Minibinder design against a Halobacillus lipoprotein

A glutamate on an exposed strand marked this site on a Halobacillus lipoprotein: in the starting model, its backbone paired with a 65-residue minibinder and its side chain formed a salt bridge with the binder's helix. All structures and effects described here came from computation, and none was measured in an experiment.

Target sequence, possibly one domain of the protein: MKGWSITAFLALLLLCSCSNQERYIYEGDSEHWHGELEVNVTEKETTKDFALLFNGDVEELEEAGYVEYEYEMNTSTGNGEITLKHTPENGTFTHHSGSNSTMFNSDQTIRVTVEWGENKEEFVLKK

Starting binder: NSLLERYRRLPLPFFLRGSFFTLIIYFDDDDDDVVAVQLDRQGGNSDARAIFRRILRLIRRLRRQ

A model of the two together, with the target as the first chain:
């Protein structure tokens, strides 16, 4: 056995690492929420996967009836409302979006606002 | 994966005030109930929150009918 197979395997891994894709993950917390935003930038598109997790008791969340959220970035904004009749089992909400733009400034913070019932919380997501 | 994948989606793209928006409404097929509403804005200087709030008010009025 020679180091030839190992060299070929490492070369193959390097080829995979040369893919033209960038991935950024932003995270942040408030008193009752954990937020995450994953941004994937390719040659053809930018996709965003936003997630909110409620850190409290899901029964308290369900009494609100719905959750309204917004996340703001330099050149884009996502908004959503989810009716709590269909609340996820672990209080997690997701929002996927995509665009044909490949321009993305990774040196930004994302502002998040969440409203439910009479409550409102604001926080930021950072790398 | 999203909880919303099991619901029927109605995507509505539109252009307003120099911004491209995509409105997605999710329905529960069984009771025709609106489960979620999502709005994405790309570009421009339009206030997406204000537009989203107006859309929500319209949806809530239609559901009361």

The binder's third strand and flanking loops, from Val34 to Gly43, ran along the target's Thr75 to Thr83, joined by backbone hydrogen bonds. The binder's helix lay over the same stretch, with arginines reaching toward the target's Glu68, Glu70, Glu81 and Glu115. Binder loops met the target's Lys85, His86, Pro88 and Thr94.

Each step was built on the best design so far and compared with it. Edited residues always belong to the binder, and the residues they touch belong to the target.

Step 1. The edits were Tyr7 to Phe, Gln38 to Asn and Gln42 to Ile. Tyr7 had rested against His86, and Gln42 against Ser99. Gln38, on the pairing strand, had hydrogen-bonded to Tyr69 and the Thr94 backbone while leaning on His95. Binding was expected to be much weaker than the starting design's. No reliable complex emerged, and the edits were dropped. Asn keeps the amide but is a carbon shorter, so it may have fallen short of Gln38's partners, though either other edit could have contributed.

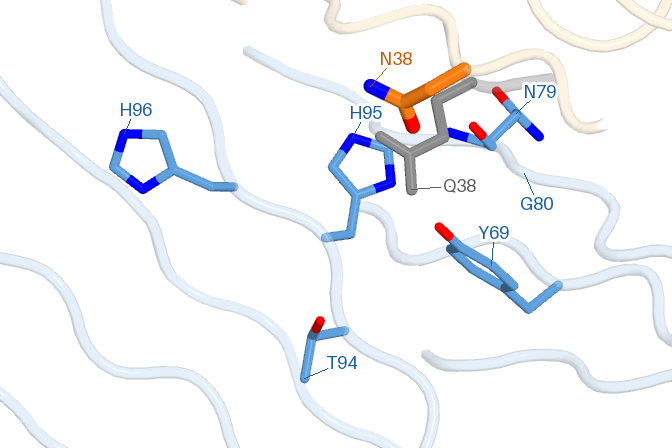
Gln38 to Asn, overlaid on the earlier pose near Tyr69, Thr94 and His95, with the old side chain gray, the new one orange and target residues blue. The close-ups each come from a single predicted structure, whose polar contacts are dashed; only those that persist from model to model count as bonds in the text.

Step 2. Leu4 to Ile altered a loop residue that only brushed Thr94, and Val37 to Tyr a strand residue whose backbone paired with Glu81. With these edits, predicted binding went down sharply. The variant could not be placed on the target with confidence and was discarded. A large aromatic ring may have been hard to accommodate beside the paired strands.

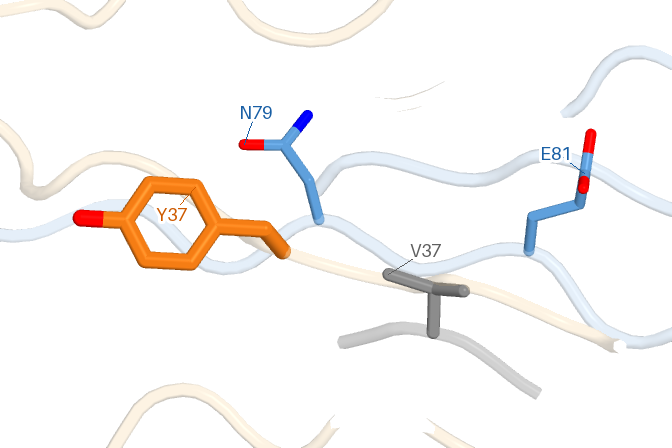
Val37 to Tyr, overlaid on the earlier pose beside the target's Asn79 and Glu81.

Step 3. Asn1 to Ser, Pro11 to Val and Phe20 to Tyr fell in the opening loop, first strand and second strand, respectively. None of the old residues had a lasting target contact. The predicted outcome was a large gain in binding, and all three edits were carried forward. Ser1 only grazed Thr94, and Val11 and Tyr20 stayed clear of the target. The binder even lost its Val34 bond to Thr83, Val35 packing on His86 and Arg49 salt bridge to Glu70, so contacts did not explain the gain. One possibility is a steadier fold, since valine suits a strand better than proline.

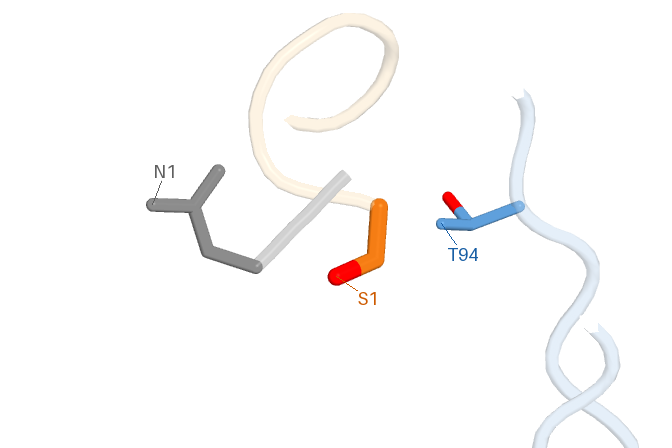
Asn1 to Ser near the target's Thr94, with the old binder overlaid on the new pose.

Step 4. The edits were Leu39 to Val, Arg41 to Ile and Gly43 to Phe. Along the strand and into the next loop, the old residues had paired through their backbones with Asn79, Thr77 and Thr75, respectively. Arg41 had also lain against Ser76 and Thr77, with a further hydrogen bond to the latter. This form was predicted to perform far worse than the best design so far. It had no dependable pose and was set aside. Losing arginine's long side chain or glycine's backbone freedom may have loosened this end of the pairing.

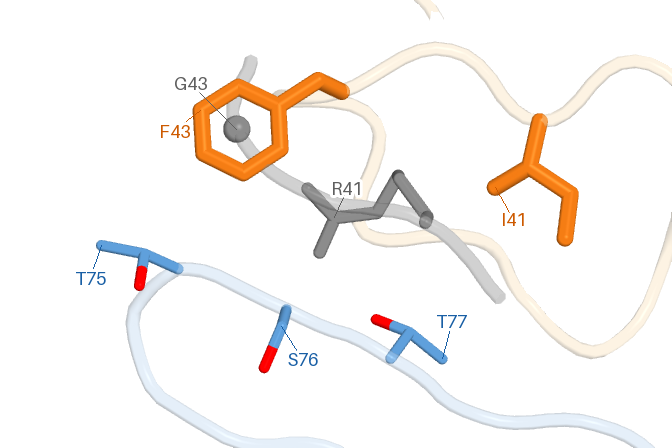
Arg41 to Ile and Gly43 to Phe, overlaid on the earlier pose along the target's Thr75, Ser76 and Thr77.

Step 5. Gln38 to Tyr, Asp40 to Arg and Arg53 to Lys came together. Gln38 had engaged Tyr69, Thr94 and His95, while Asp40 had hydrogen-bonded to His95 and touched Ser97. On the helix, Arg53 had formed salt bridges with Glu68 and Glu115. The variant's predicted binding was judged much worse. Modelling gave no convincing complex, and nothing was kept. Lysine preserved the helix's charge, so the bulkier residues facing His95 were plausible, though unproven, causes.

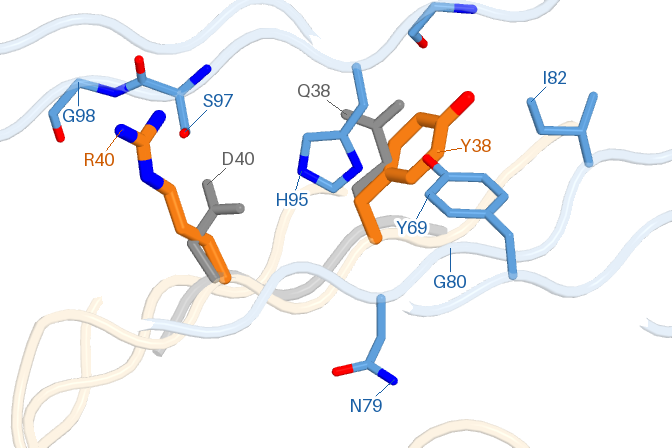
Gln38 to Tyr and Asp40 to Arg, overlaid on the earlier pose near the target's Tyr69, His95 and Ser97.

Step 6. The edits were Leu3 to Glu, Val35 to Asp and Gln38 to Lys. Leu3 had sat against Pro88, Val35 had paired with the Thr83 backbone, and Gln38 had bonded to Tyr69 and Thr94. For this variant, expected binding was far weaker than that of the best design so far. Its placement was uncertain, and it was dropped. Each edit put a charge where a neutral residue had been, which can be costly when buried, and aspartate also forms strands poorly.

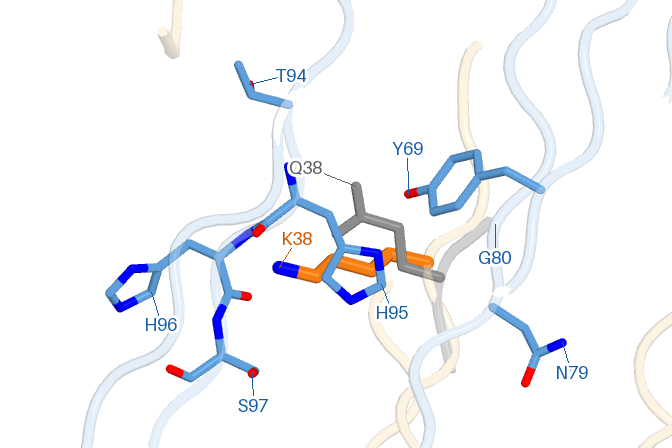
Gln38 to Lys, overlaid on the earlier pose near the target's Tyr69, Thr94 and His95.

Step 7. Asp32 to Gly changed a loop residue with no persistent target contact, and Ala48 to Ser a helix residue resting on Thr77. Predicted binding went up, and both edits were retained. Ser48 still rested on Thr77 and Gly32 made no regular contact, so the interface offered no clear explanation. Glycine may have eased a turn in this aspartate-rich loop.

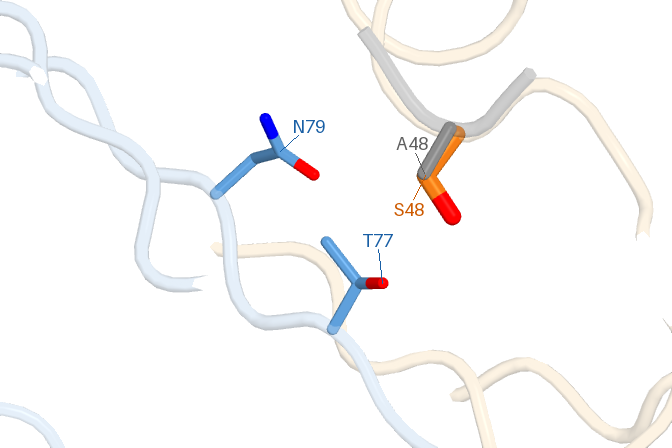
Ala48 to Ser beside the target's Thr77 and Asn79.

Step 8. The edits were Leu3 to Phe, Arg17 to Glu and Ser46 to Ala, all in loops. Of the old residues, only Leu3 had kept in contact with the target, at Pro88. The computed outcome was a gain in binding, and this variant became the best design so far. Phe3 held on to Pro88 and also reached Ile82 and His86, while Glu17 and Ala46 stayed off the interface. The broad ring probably covered this patch more fully, although it was not tested alone.

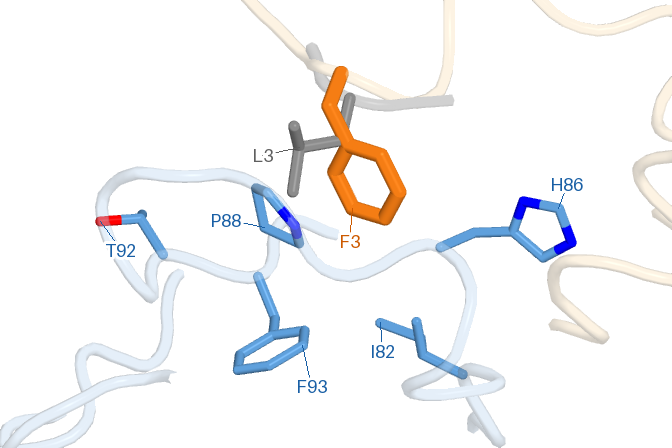
Leu3 to Phe among the target's Ile82, His86 and Pro88.

Step 9. The edits were Ser2 to Asn, Gln42 to Asp and Ile51 to Thr. Ser2 had hydrogen-bonded to Thr94, Gln42 had lain against Ser99, and Ile51, on the helix, had no regular target partner. This form was predicted to perform much worse and was not kept. Asn2 preserved the hydrogen bond, but Asp42 only skimmed Lys48, Thr77 and Ser99. The shorter side chain may have given up useful packing, while Thr51, still away from the target, may have weakened the binder's own helix.

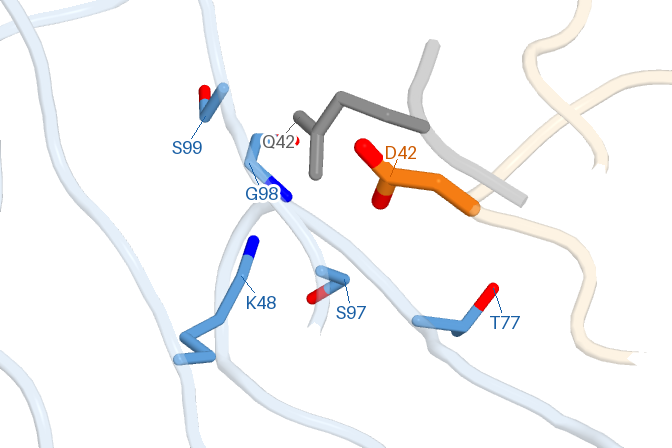
Gln42 to Asp near the target's Lys48, Thr77 and Ser99, with the old binder overlaid on the new pose.

Step 10. Phe3 to Leu was paired with Asp28 to Glu. Phe3 had covered Ile82, His86 and Pro88, and Asp28, in another loop, had touched His86. Modelled binding was judged worse, and the edits were dropped. Leu3 reached only Pro88, while Glu28 stayed against His86 and added a hydrogen bond to it. The loss despite that new bond supported the inference that the ring at position 3 mattered.

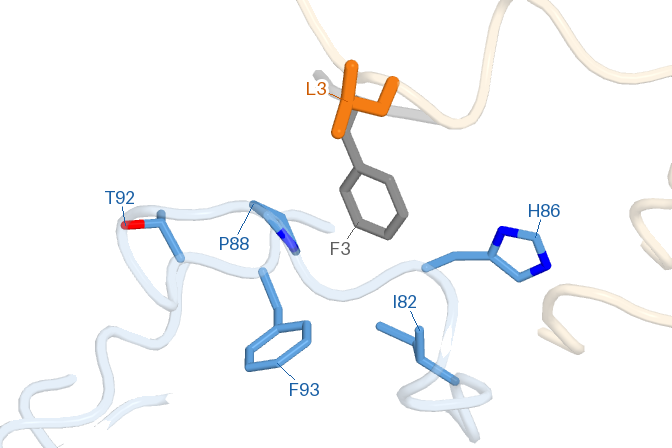
Phe3 to Leu beside the target's Ile82, His86 and Pro88.

Step 11. The edits were Asp28 to His, Arg49 to His and Leu56 to Asn. Asp28 had touched His86. On the helix, Arg49 had formed a salt bridge with Glu115, close to the like-charged Lys120, and Leu56 had leaned on Glu81. Binding was expected to be much weaker than that of the best design so far, which stayed in place. None of the new residues held a target contact. Histidine is shorter than arginine and mostly neutral, so it probably could not replace the salt bridge, and the lost packing may have added to the cost.

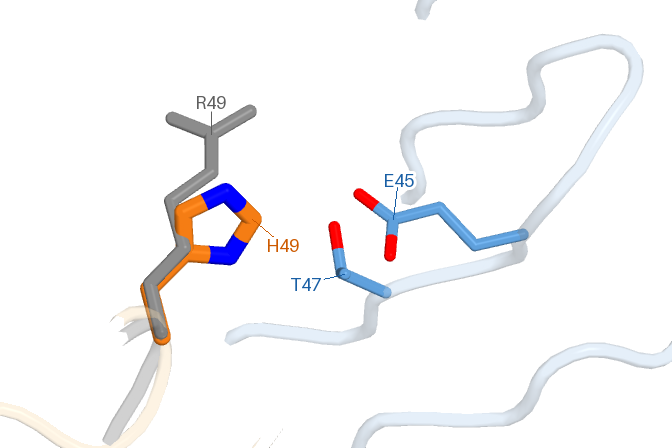
Arg49 to His with the target's Glu45 and Thr47, the old binder overlaid on the new pose.

Step 12. Ala36 to Leu, Phe52 to Trp and Arg53 to Ser were made together. Ala36 had touched Ile82, Phe52 had spread over Glu68, Asn79, Gly80 and Glu81, and Arg53 had bridged to Glu68 and Glu115. Predicted binding went down, and the variant was discarded. Leu36 still met Ile82, and Trp52 covered the strand while hydrogen-bonding to Glu68. The binder's Arg63 picked up Tyr66 and Glu81. However, Ser53 lost hold of the target, the binder's Arg49 parted from Glu115, and a bond from its Val35 to Thr83 disappeared. The lost charge pairs probably outweighed the gains.

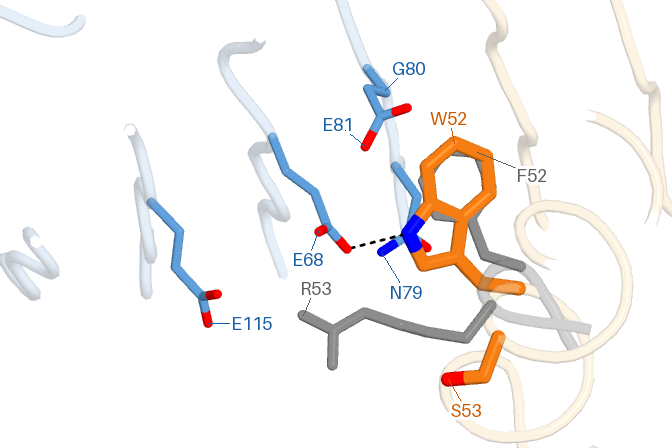
Phe52 to Trp and Arg53 to Ser near the target's Glu68, Gly80, Glu81 and Glu115.

Step 13. The edits were Phe3 to Ile, Val37 to Ile and Ser48 to Met. Phe3 had covered the Ile82, His86 and Pro88 patch, Val37 had paired with Glu81, and Ser48 had touched Thr77. The predicted outcome was a large loss of binding, so none was kept. Ile37 and Met48 preserved their contacts, but Ile3, like leucine, reached only Pro88. The binder's Asp28 gained a salt bridge to Lys85, while its Val34 and Val35 lost hydrogen bonds to Thr83. Reduced coverage of the patch and a looser strand end may both have counted.

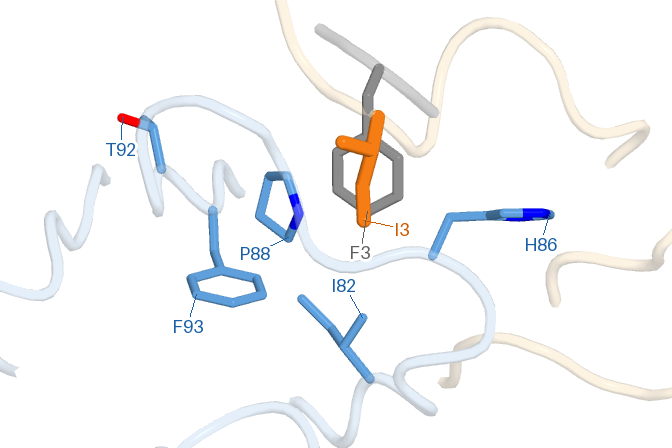
Phe3 to Ile beside the target's Ile82, His86 and Pro88.

Step 14. Arg49 to Val and Arg53 to Leu changed the helix residues that had both bridged to Glu115, with Arg53 also reaching Glu68. This form was predicted to perform far worse than the best design so far and was dropped. Neither new side chain engaged the target. The binder's Phe52 shifted from Glu68 and Gly80 toward Thr77, its Val35 lost a bond to Thr83, and its Gln42 gained bonds to Lys48 and Thr75. With only these arginines edited, the result suggested that at least one helped anchor the helix on the acidic surface.

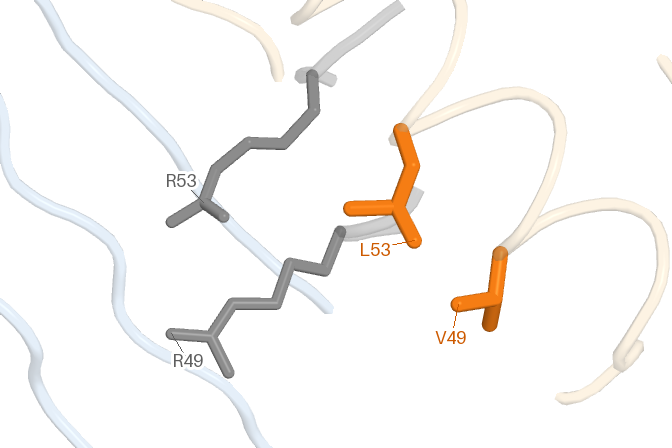
Arg49 to Val and Arg53 to Leu, with the old binder overlaid on the new pose and no target residue near enough to draw.

Step 15. The edits were Asp28 to Ser, Gln38 to Arg and Leu39 to Phe. Asp28 had touched His86, Gln38 had engaged Tyr69, Thr94 and His95, and Leu39 had paired with Asn79. The variant's computed binding was judged worse, and it was not retained. Arg38 kept Thr94 and His95 but missed Tyr69, Ser28 let go of His86, and Phe39 maintained the pairing. Elsewhere in the binder, Gln42 bonded to Lys48 and Phe52 left Glu81. Arginine seemed only a partial substitute for glutamine, though the loss could not be assigned to it alone.

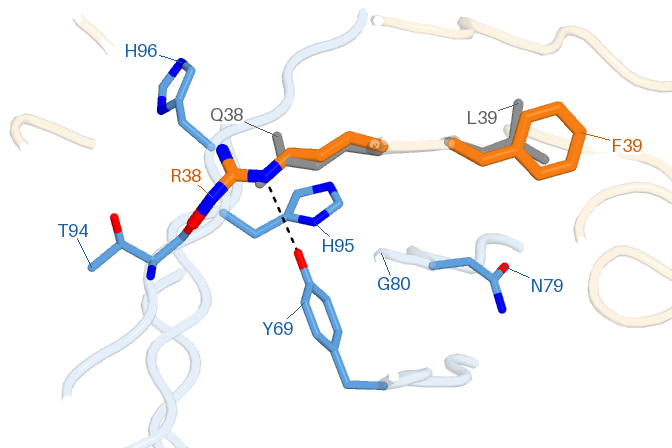
Gln38 to Arg and Leu39 to Phe near the target's Tyr69, Asn79, Thr94 and His95.

Step 16. Leu39 to Glu, Arg53 to Glu and Leu56 to Arg were combined. Leu39 had paired with Asn79, Arg53 had bridged to Glu68 and Glu115, and Leu56 had leaned on Glu81. Expected binding was much weaker, and the edits were discarded. Glu39 added a hydrogen bond to Asn79, Arg56 bridged to Glu68 and Glu81, and the binder's Asp28 reached Lys85. Glu53 found no partner, the binder's Phe52 left Glu68, and its Val34 and Val35 lost bonds to Thr83. An acid facing the target's glutamates was probably repelled, and the new salt bridges evidently did not compensate.

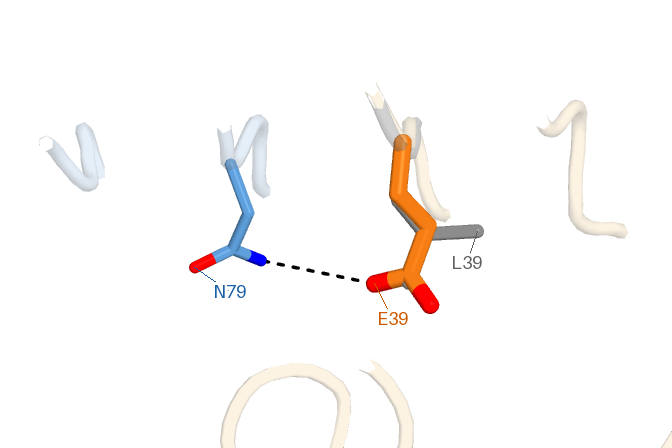
Leu39 to Glu beside the target's Asn79.

Step 17. The edits were Arg41 to Ser and Leu56 to Tyr. Arg41 had met Thr77 through both backbone pairing and packing, and Leu56 had rested on Glu81. Predicted binding fell steeply. No trustworthy pose was found, and the pair was dropped. Serine may have been too small to cover Thr77, or tyrosine too bulky beside Glu81.

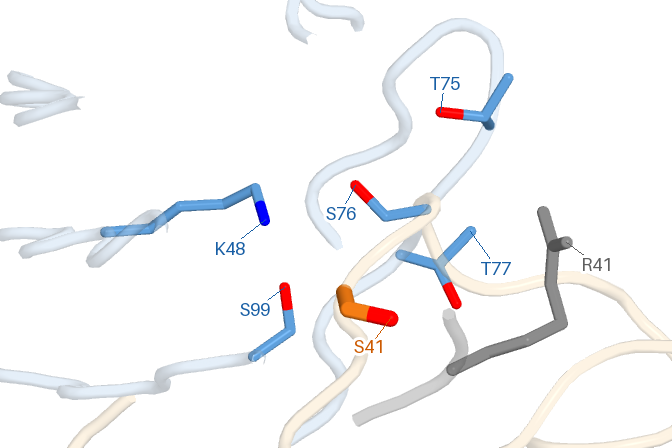
Arg41 to Ser, overlaid on the earlier pose near the target's Ser76 and Thr77.

Step 18. The edits were Arg41 to Met, Ser48 to Thr and Arg53 to His. Arg41 and Ser48 had both lain against Thr77, and Arg53 had bridged to Glu68 and Glu115. The modelled outcome was a large loss of binding, and nothing was carried forward. Met41 kept the backbone pairing without the packing, Thr48 lost contact, and His53 merely brushed Glu70. Uncovering Thr77 and removing the salt bridges probably both contributed.

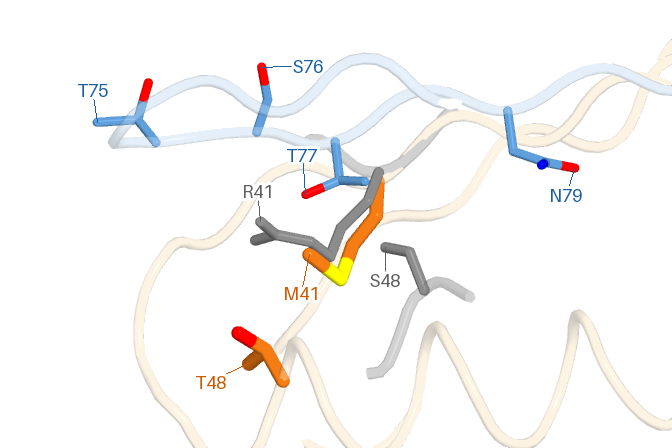
Arg41 to Met and Ser48 to Thr near the target's Ser76, Thr77 and Asn79.

The best design overall came from step 8. It carried Asn1 to Ser, Leu3 to Phe, Pro11 to Val, Arg17 to Glu, Phe20 to Tyr, Asp32 to Gly, Ser46 to Ala and Ala48 to Ser. Its interface was modelled with confidence, and its predicted binding was far better than the starting design's.

Final binder: SSFLERYRRLVLPFFLEGSYFTLIIYFDDDDGDVVAVQLDRQGGNADSRAIFRRILRLIRRLRRQ

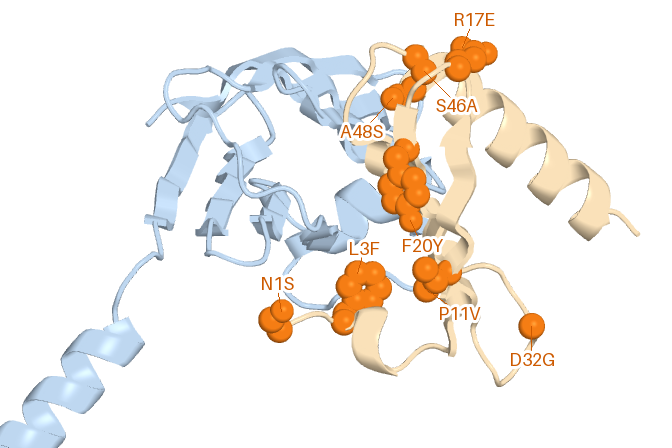
The final complex, with the target pale blue, the binder pale orange and the side chains that differ from the start shown as orange spheres.

For this target, the predictions favored a binder strand paired with the target's Thr75 to Thr83. In the binder, that meant small residues at 35 and 37, a glutamine at 38 reaching the target's Tyr69 and Thr94, an aspartate at 40 bonding to its His95, an arginine at 41 covering its Thr77, and a glycine at 43. On the helix, they favored a small residue at 48, Phe52 and Leu56 lying over the target strand, and Arg49, Arg53 and Arg60 facing the target's Glu115, Glu68 and Glu81. An aromatic ring at binder position 3 suited the target's Ile82, His86 and Pro88, and the binder's Asp31 and Asp33 complemented its Lys85.

The predictions argued against removing or reversing the helix's positive charge, replacing the binder's Gln38 or Arg41, and adding bulk or charge along the pairing strand. Every step combined edits, so these preferences were inferred from groups of changes. Extra polar contacts did not guarantee better predicted binding, and the one large gain came from edits with almost no target contact.